# Designing a minibinder against a DUF3006 protein

The surface covered by the binder combined strands bearing aromatic and charged side chains with a helical stretch rich in methionine and other nonpolar residues. It belonged to a DUF3006 domain-containing protein from Bacillaceae.

Target sequence: MKGFLDRIEDQQFAVILVEELNQEFILPKEKLPPDSTEKSYFDVTVENGQITAITWNEQETSAQQQKVDDMMEKLRSKSKGSKYKK

Starting minibinder, 91 residues: SNVLEKQAAIVEKAADNILNRLKGLSAKEIEKKAKDAAQEFKKVLEEAKKNLPGDDPEAEILKTAFKIIRHDFRKLVYDLIKEKRKEEAAQ

Structure prediction before any mutation:
């Protein structure tokens, strides 16, 4: 399953969104893989309503960020044009 | 297509409006309001998602963008607090 690190609360708790389950999961941030960043995607295993395994998915993280960047660029540039060049 | 543009614009304008209201406040006041500001923006994002078409790949990408925008909004509030603390310490 795919998980998304939405935020770290109280500098202690990672909030992982799992869209396939339409659920949020709370983990201690120490349980995150060492290269984890917010807005990253993960491969997660959920058993008995809890995340039991979590691995950072760099390829999915990069692919989703690129899709989002392309979409937002398209939507913004059609409305205003470049702000930084004359 | 136009619904995606409209909802993206609404979301971005709401983020700007909330951040502009906070910019006039002290660091301590922004800290007190940060949770309420995040909740206000979350409600805007949830409403925008309701207005998106189902079974549309571009709408799914925009919903993903909303997750990232929500994260960036929280970071911008935190960065604003840090900036205000720096200004106040320099006085």
């Amino acid at each position: 399953m795919k998980g998304f690190l939405d935020r770290i609360e109280d500098q202690q708790f990672a909030v992982i969104l799992v869209e396939e389950l339409n659920q949020e999961f709370i983990l201690p941030k120490e349980k995150l893989p060492p290269d984890s960043t917010e807005k990253s995607y993960f491969d997660v295993t959920v058993e008995n309503g809890q995340i039991t395994a979590i691995t950072w998915n760099e390829q999915e993280t990069s692919a989703q960020q690129q899709k989002v960047d392309d979409m937002m660029e398209k939507l913004r540039s059609k409305s205003k044009g470049s702000k930084y060049k004359k | 297509s136009n619904v995606l543009e409209k909802q993206a614009a609404i979301v971005e304008k709401a983020a700007d409006n909330i951040l502009n209201r906070l910019k006039g406040l002290s660091a301590k006041e922004i800290e007190k309001k940060a949770k309420d500001a995040a909740q206000e923006f979350k409600k805007v994002l949830e409403e925008a998602k309701k207005n998106l078409p189902g079974d549309d790949p571009e709408a799914e990408i925009l919903k993903t963008a909303f997750k990232i925008i929500r994260h960036d909004f929280r970071k911008l509030v935190y960065d604003l607090i840090k900036e205000k603390r720096k200004e106040e310490a320099a006085q």

All structures and binding outcomes here were computed, with no experimental measurements behind them. Each candidate was made from the incumbent, the best design up to that point. Residues belong to the binder unless marked as the target's.

## 1. E12D and A65V

E12 lay in helix 1 and A65 in helix 3, with unknown partners because the starting design could not be placed reliably on the target. For these substitutions, the model expected binding to fall. Placement remained uncertain, so contacts offered no explanation.

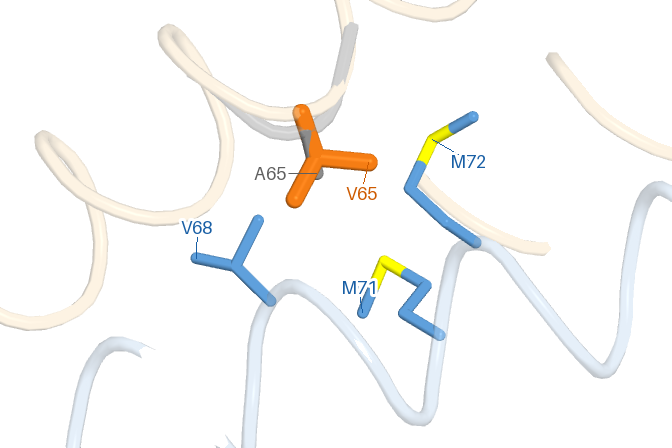
A65V near target V68, M71 and M72, with the old binder laid onto the new pose (old side chain gray, new orange, target residues blue). Throughout, dashed lines are the polar contacts of just the one model drawn; some don't hold up in repeat predictions, and the text doesn't count them.

## 2. I68Y

I68, in helix 3, likewise had no assignable partners. With tyrosine there, predicted binding came out stronger, making this the incumbent. The binder now had a defined pose, with Y68 against target F4, K39, Q65 and V68. The broad ring probably anchored it by bridging the target's strands and helix.

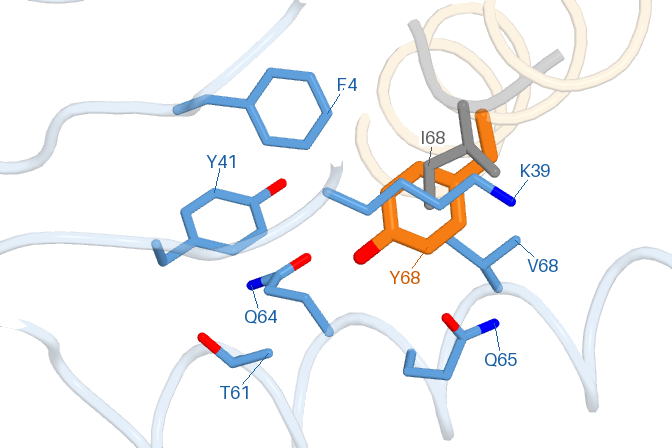
I68Y among target F4, K39, Y41, Q65 and V68.

## 3. V11I and I61V

V11 in helix 1 made no consistent target contact, while I61 in helix 3 rested on target K67 and M71. This candidate was predicted to be a tighter partner, and both substitutions were kept. V61 retained the same neighbours, although E5, E12 and T64 lost contacts with the target's helix. The contacts did not explain the gain.

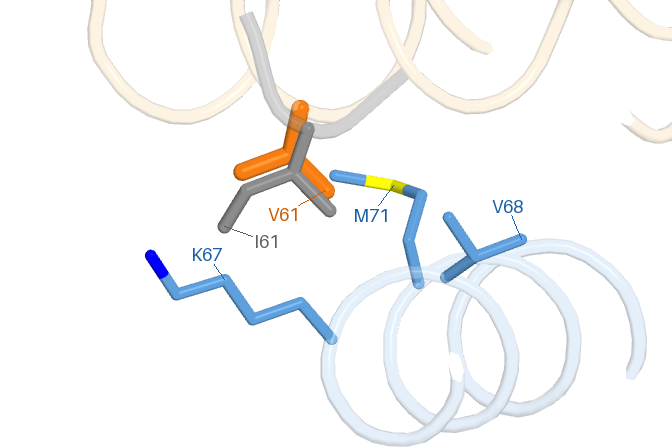
I61V beside target K67, V68 and M71.

## 4. F41Q, A65V and D72N

F41 in helix 2 had no regular target partner, A65 touched target V68, and D72 formed a salt bridge with target K39. The model expected binding to fall sharply. V65 added target M71, but N72 held target K39 by only a hydrogen bond, and K67, I69 and R74 each lost a contact. The missing charge, crowding at position 65 or poorer internal packing without F41 could each have contributed.

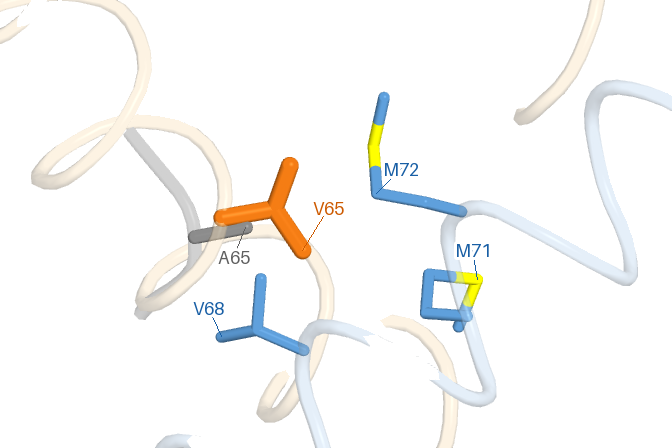
A65V against target V68, M71 and M72.

## 5. Y68N and I69R

Y68 contacted target F4, K39, Q65 and V68, and its neighbour I69 met target M72 and K85. Computed binding came out far weaker than for the incumbent. No reliable pose remained, plausibly because two adjacent packing residues had given way to strongly polar ones.

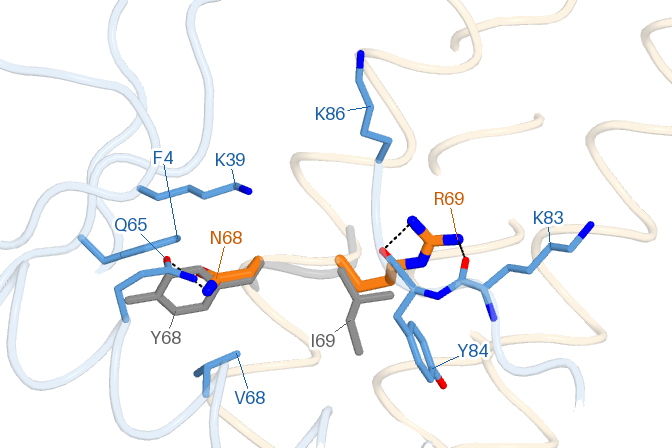
Y68N and I69R with target F4, K39, V68 and Y84.

## 6. E12P and F73I

E12 hydrogen-bonded to target S82, while F73 in helix 3 had no lasting target contact. The candidate was modelled as a much looser partner. Neither new residue engaged the target, although A8 and T64 gained contacts. Proline may have disrupted helix 1, and removing F73 may have loosened the binder's core.

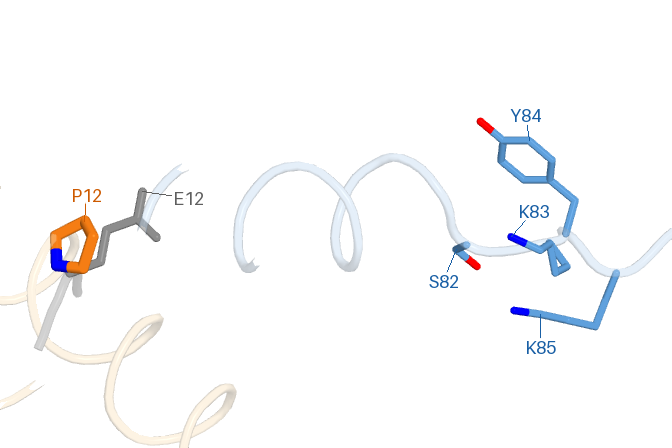
E12P near target S82, K83, Y84 and K85.

## 7. L62G and R70P

In helix 3, L62 grazed target M71 and L75, and R70 sat near the similarly charged target R7. The model expected a steep fall in binding. The binder could no longer be placed with confidence. Glycine and proline both tend to destabilize helices, so the main binding helix probably suffered.

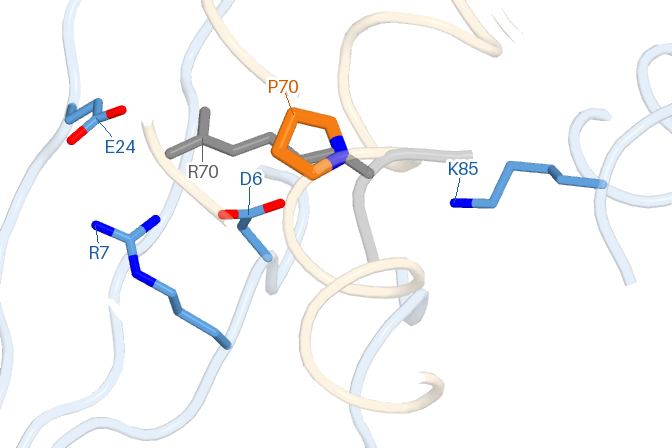
R70P near target D6, R7 and E24, with the candidate laid onto the earlier pose.

## 8. I69P

I69 lay against target M72 and K85. With proline there, predicted binding came out far weaker. This substitution alone left the pose undefined, probably by removing nonpolar packing and breaking a backbone hydrogen bond within helix 3.

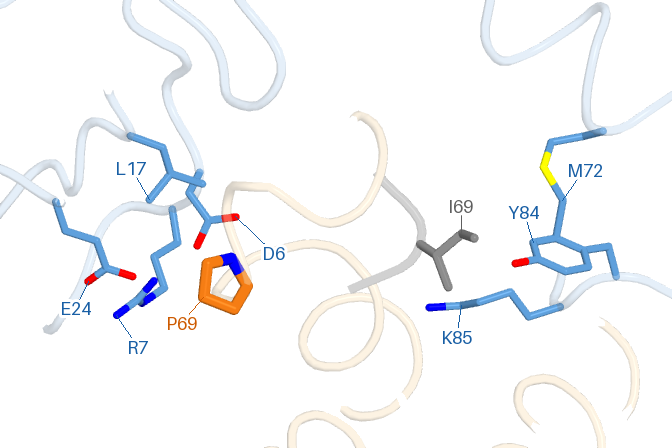
I69P with target M72, Y84 and K85, the candidate overlaid on the earlier pose.

## 9. K43Q and K67L

K43 in helix 2 had no consistent target partner. K67 in helix 3 touched target F4 and L17 and formed a salt bridge with target E19. The prediction was for a tighter partner, and both substitutions were carried forward. L67 kept only target F4, while T64 regained target V68 and R70 formed a salt bridge with target E24. Leucine may have suited the aromatic ring better, though its effect was not separated from that of K43Q.

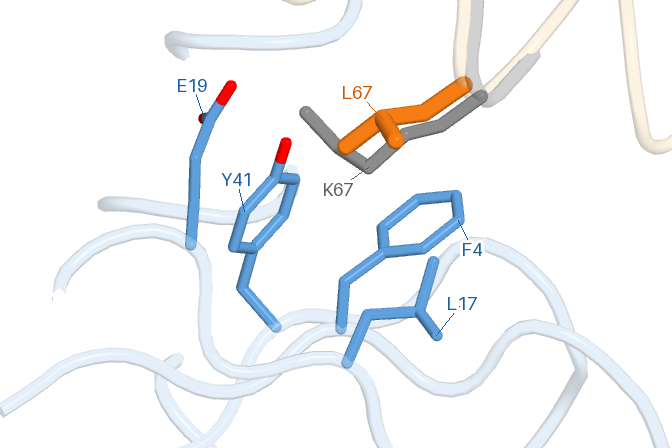
K67L beside target F4, L17, E19 and Y41.

## 10. A8M and A9E

In helix 1, A8 brushed target L75 and A9 had no stable contact. The model expected binding to hold about level, so the incumbent stayed. M8 reached target M72 and L75, while E9 found no partner. Either the added packing was worth little or glutamate offset it.

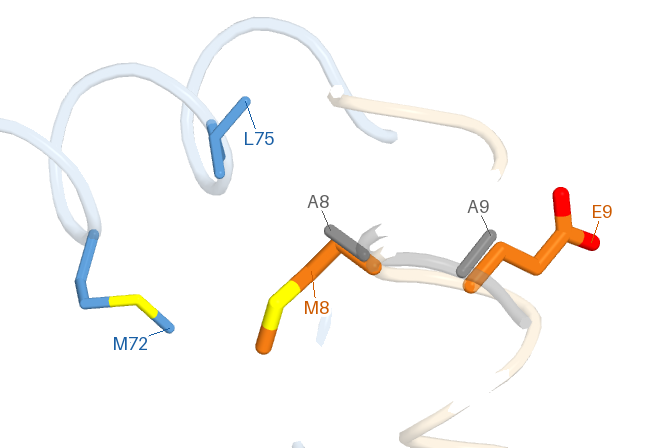
A8M and A9E near target M72 and L75.

## 11. V61E and L67I

V61 rested on target K67 and M71, and L67 on target F4. Modelled binding came out weaker than for the incumbent. E61 only skimmed target M71 and K74, whereas I67 touched target F4 and E19. Y68 and H71 gained hydrogen bonds to the target's backbone, but T64 lost its packing. Placing a charge beside the target's methionine may have outweighed the gains.

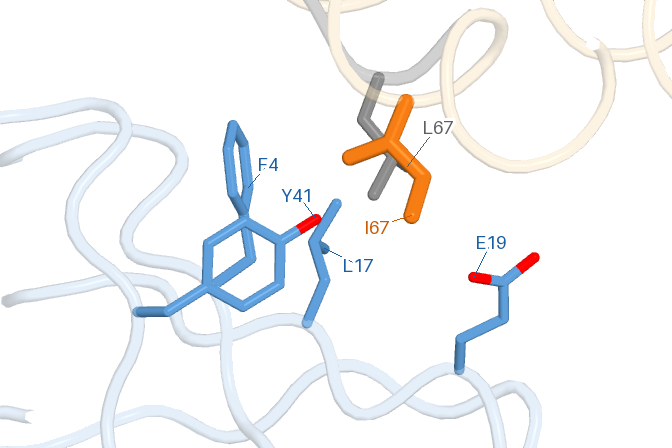
L67I beside target F4, L17, E19 and Y41.

## 12. Y68L and H71Q

Y68 nestled among target F4, K39, Y41, Q65 and V68. One turn along, H71 hydrogen-bonded to target E38 and leaned on target K39. The candidate was predicted to be a far looser partner. L68 lost target Y41, and Q71 traded target E38 for new contacts, including hydrogen bonds to the backbone of target L5, D6 and K39. These apparently could not replace the fit of one or both rings.

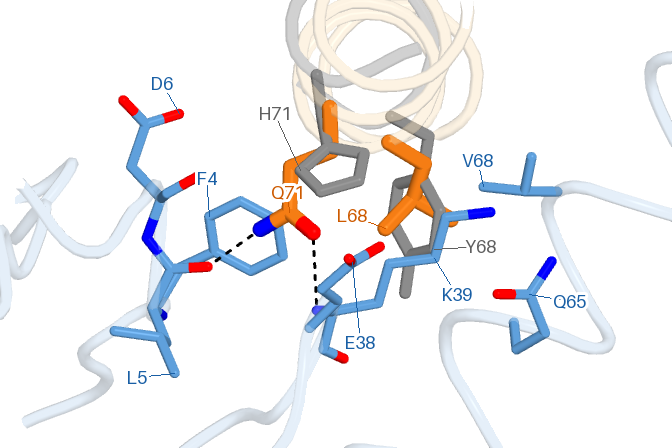
Y68L and H71Q among target F4, D6, E38, K39 and V68.

## 13. A8M, A38V and L76A

A8 lightly touched target L75, while A38 in helix 2 and L76 in helix 3 had no persistent target contacts. The model expected binding to rise, and all three substitutions entered the incumbent. M8 packed against target M72 and L75, L4 and L62 settled onto target L75, and E12 paired with target R76, although R74 let go of target D6. Since A8M had brought no gain alongside A9E, the other two substitutions may have helped by adjusting how the helices sat together.

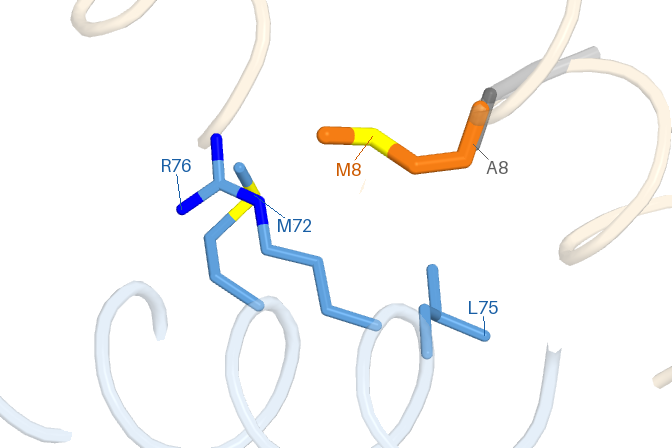
A8M against target M72, L75 and R76.

## 14. L67R and R70L

L67 touched target F4 and E19, and R70 paired with target E24 while lying near target R7. Predicted binding came out weaker. R67 gained a salt bridge to target E19 and a hydrogen bond to target Y41, but L70 had no partner, and L4, T64 and Y68 each lost a contact. The lost pairing and packing probably cost more than R67 supplied.

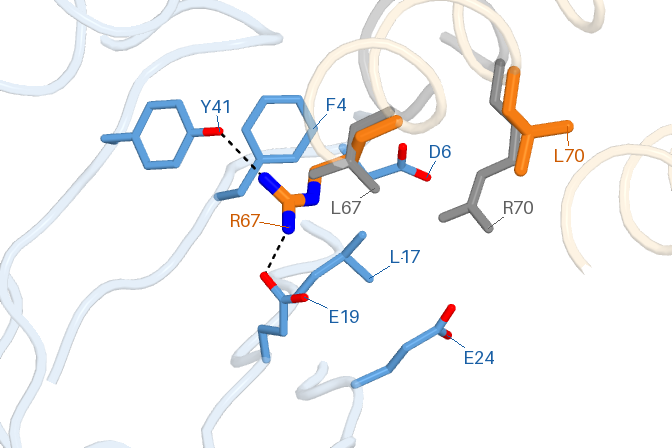
L67R and R70L with target F4, E19, E24 and Y41.

## 15. G24K, L67R and Y68F

G24 in helix 1 had no regular target contact, L67 met target F4 and E19, and Y68 bridged the target's strands and helix. The candidate was computed to be a much looser partner. K24 remained unengaged, R67 paired with target E19, F68 kept all the tyrosine's neighbours, and L4 lost target L75. These contacts hardly explained so large a drop; the missing hydroxyl was only one possible cause.

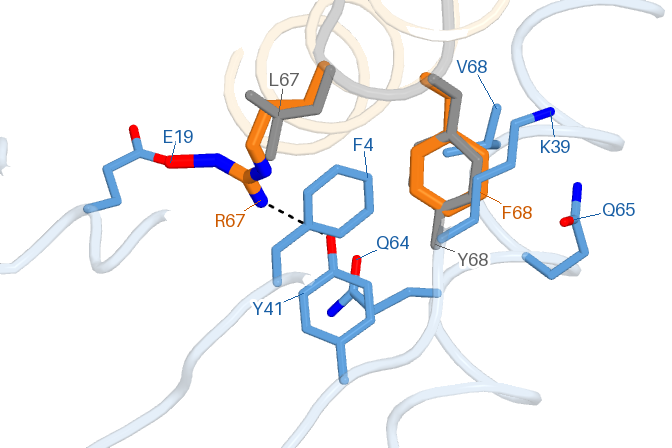
Y68F and L67R among target F4, E19, K39, Y41 and Q65.

## 16. I11V, R70P and H71N

I11 had no consistent target partner, R70 paired with target E24, and H71 contacted target E38 and K39. The model expected binding to fall greatly. N71 hydrogen-bonded to target E38 and the backbone of target D6, but P70 lost the salt bridge and I69 left target M72. Proline distorting helix 3 was again a likely contributor.

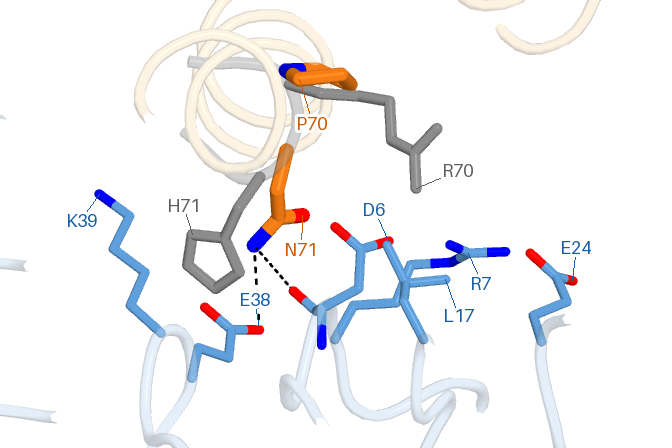
H71N and R70P near target D6, E24, E38 and K39.

## 17. Y68W and D72E

Y68 occupied its site between target F4 and V68, and D72 paired with target K39. Modelled binding came out far weaker than for the incumbent. W68 kept the same neighbours, but E72 scarcely met target K39 and L4 lost target L75. The longer acid may have spoiled the salt bridge's geometry, or the bulkier ring may have shifted the helix.

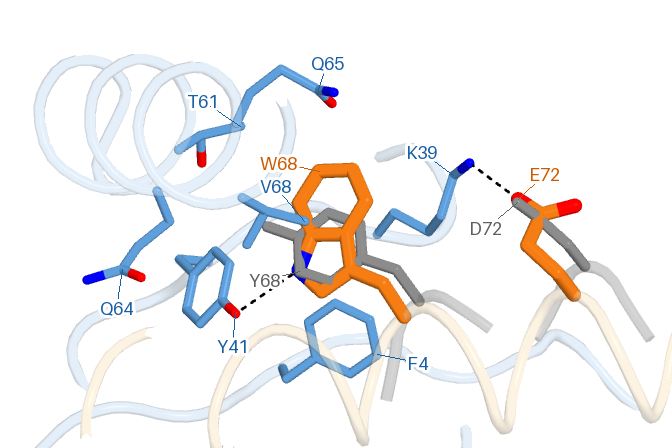
Y68W and D72E with target F4, K39, Y41 and V68.

## 18. Y68D and R70Y

Y68's partners included target F4 and Y41, while R70 paired with target E24. The prediction was for a looser partner. D68 lost both aromatic neighbours and approached the negative charge of target D69, but formed a salt bridge with target K39. Y70 lay on target D6 and L17, and E46 and K49 gained polar contacts. These additions may explain why the loss was milder than in other candidates that replaced Y68.

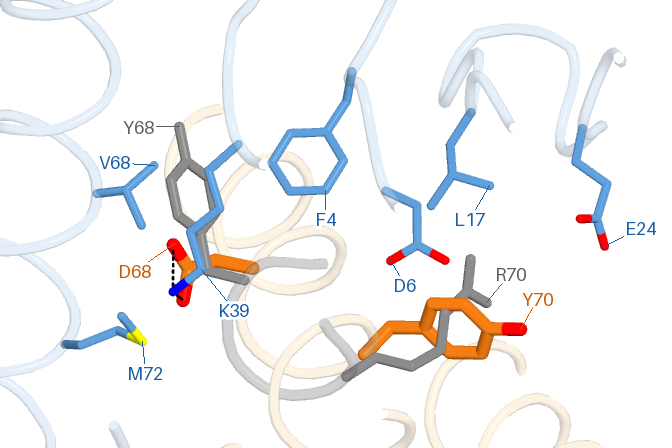
Y68D and R70Y among target F4, D6, L17, K39 and V68.

## The resulting design

Candidate 13 was the best overall, with a confidently modelled interface and far stronger predicted binding than the start. It carried A8M, V11I, A38V, K43Q, I61V, K67L, I68Y and L76A.

Final sequence: SNVLEKQMAIIEKAADNILNRLKGLSAKEIEKKAKDAVQEFKQVLEEAKKNLPGDDPEAEVLKTAFLYIRHDFRKAVYDLIKEKRKEEAAQ

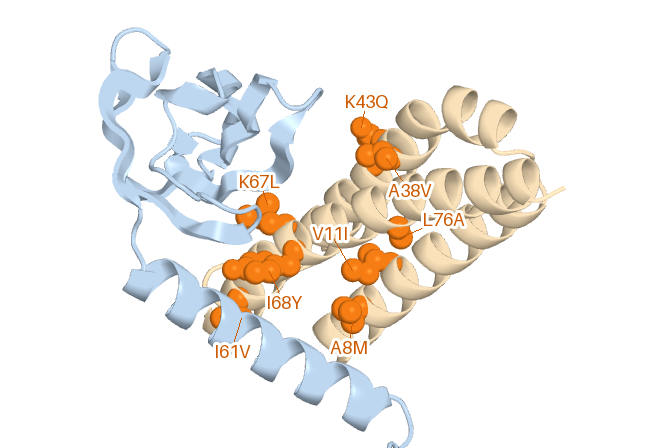
The final complex, with the target pale blue, the binder pale orange and side chains differing from the start as orange spheres.

## What this target wanted from a binder

The predictions favored an intact helix 3 centred on tyrosine at position 68, the only beneficial substitution tested alone. Around it they favored nonpolar side chains: V61 against target M71, a small A65 against target V68, L67 against target F4 and I69 against target M72. From helix 1, L4 and M8 extended this packing over target L75.

The favored polar contacts were D72 with target K39, H71 with target E38, R70 with target E24 and E12 with target R76.

The predictions disfavored proline within the helices. They also went against candidates that replaced Y68, even with another aromatic, altered D72, put a charge at 61 or 69, or placed arginine at 67, though each of these came with other substitutions. Extra hydrogen bonds or salt bridges did not improve predicted binding when the packing around Y68 was lost.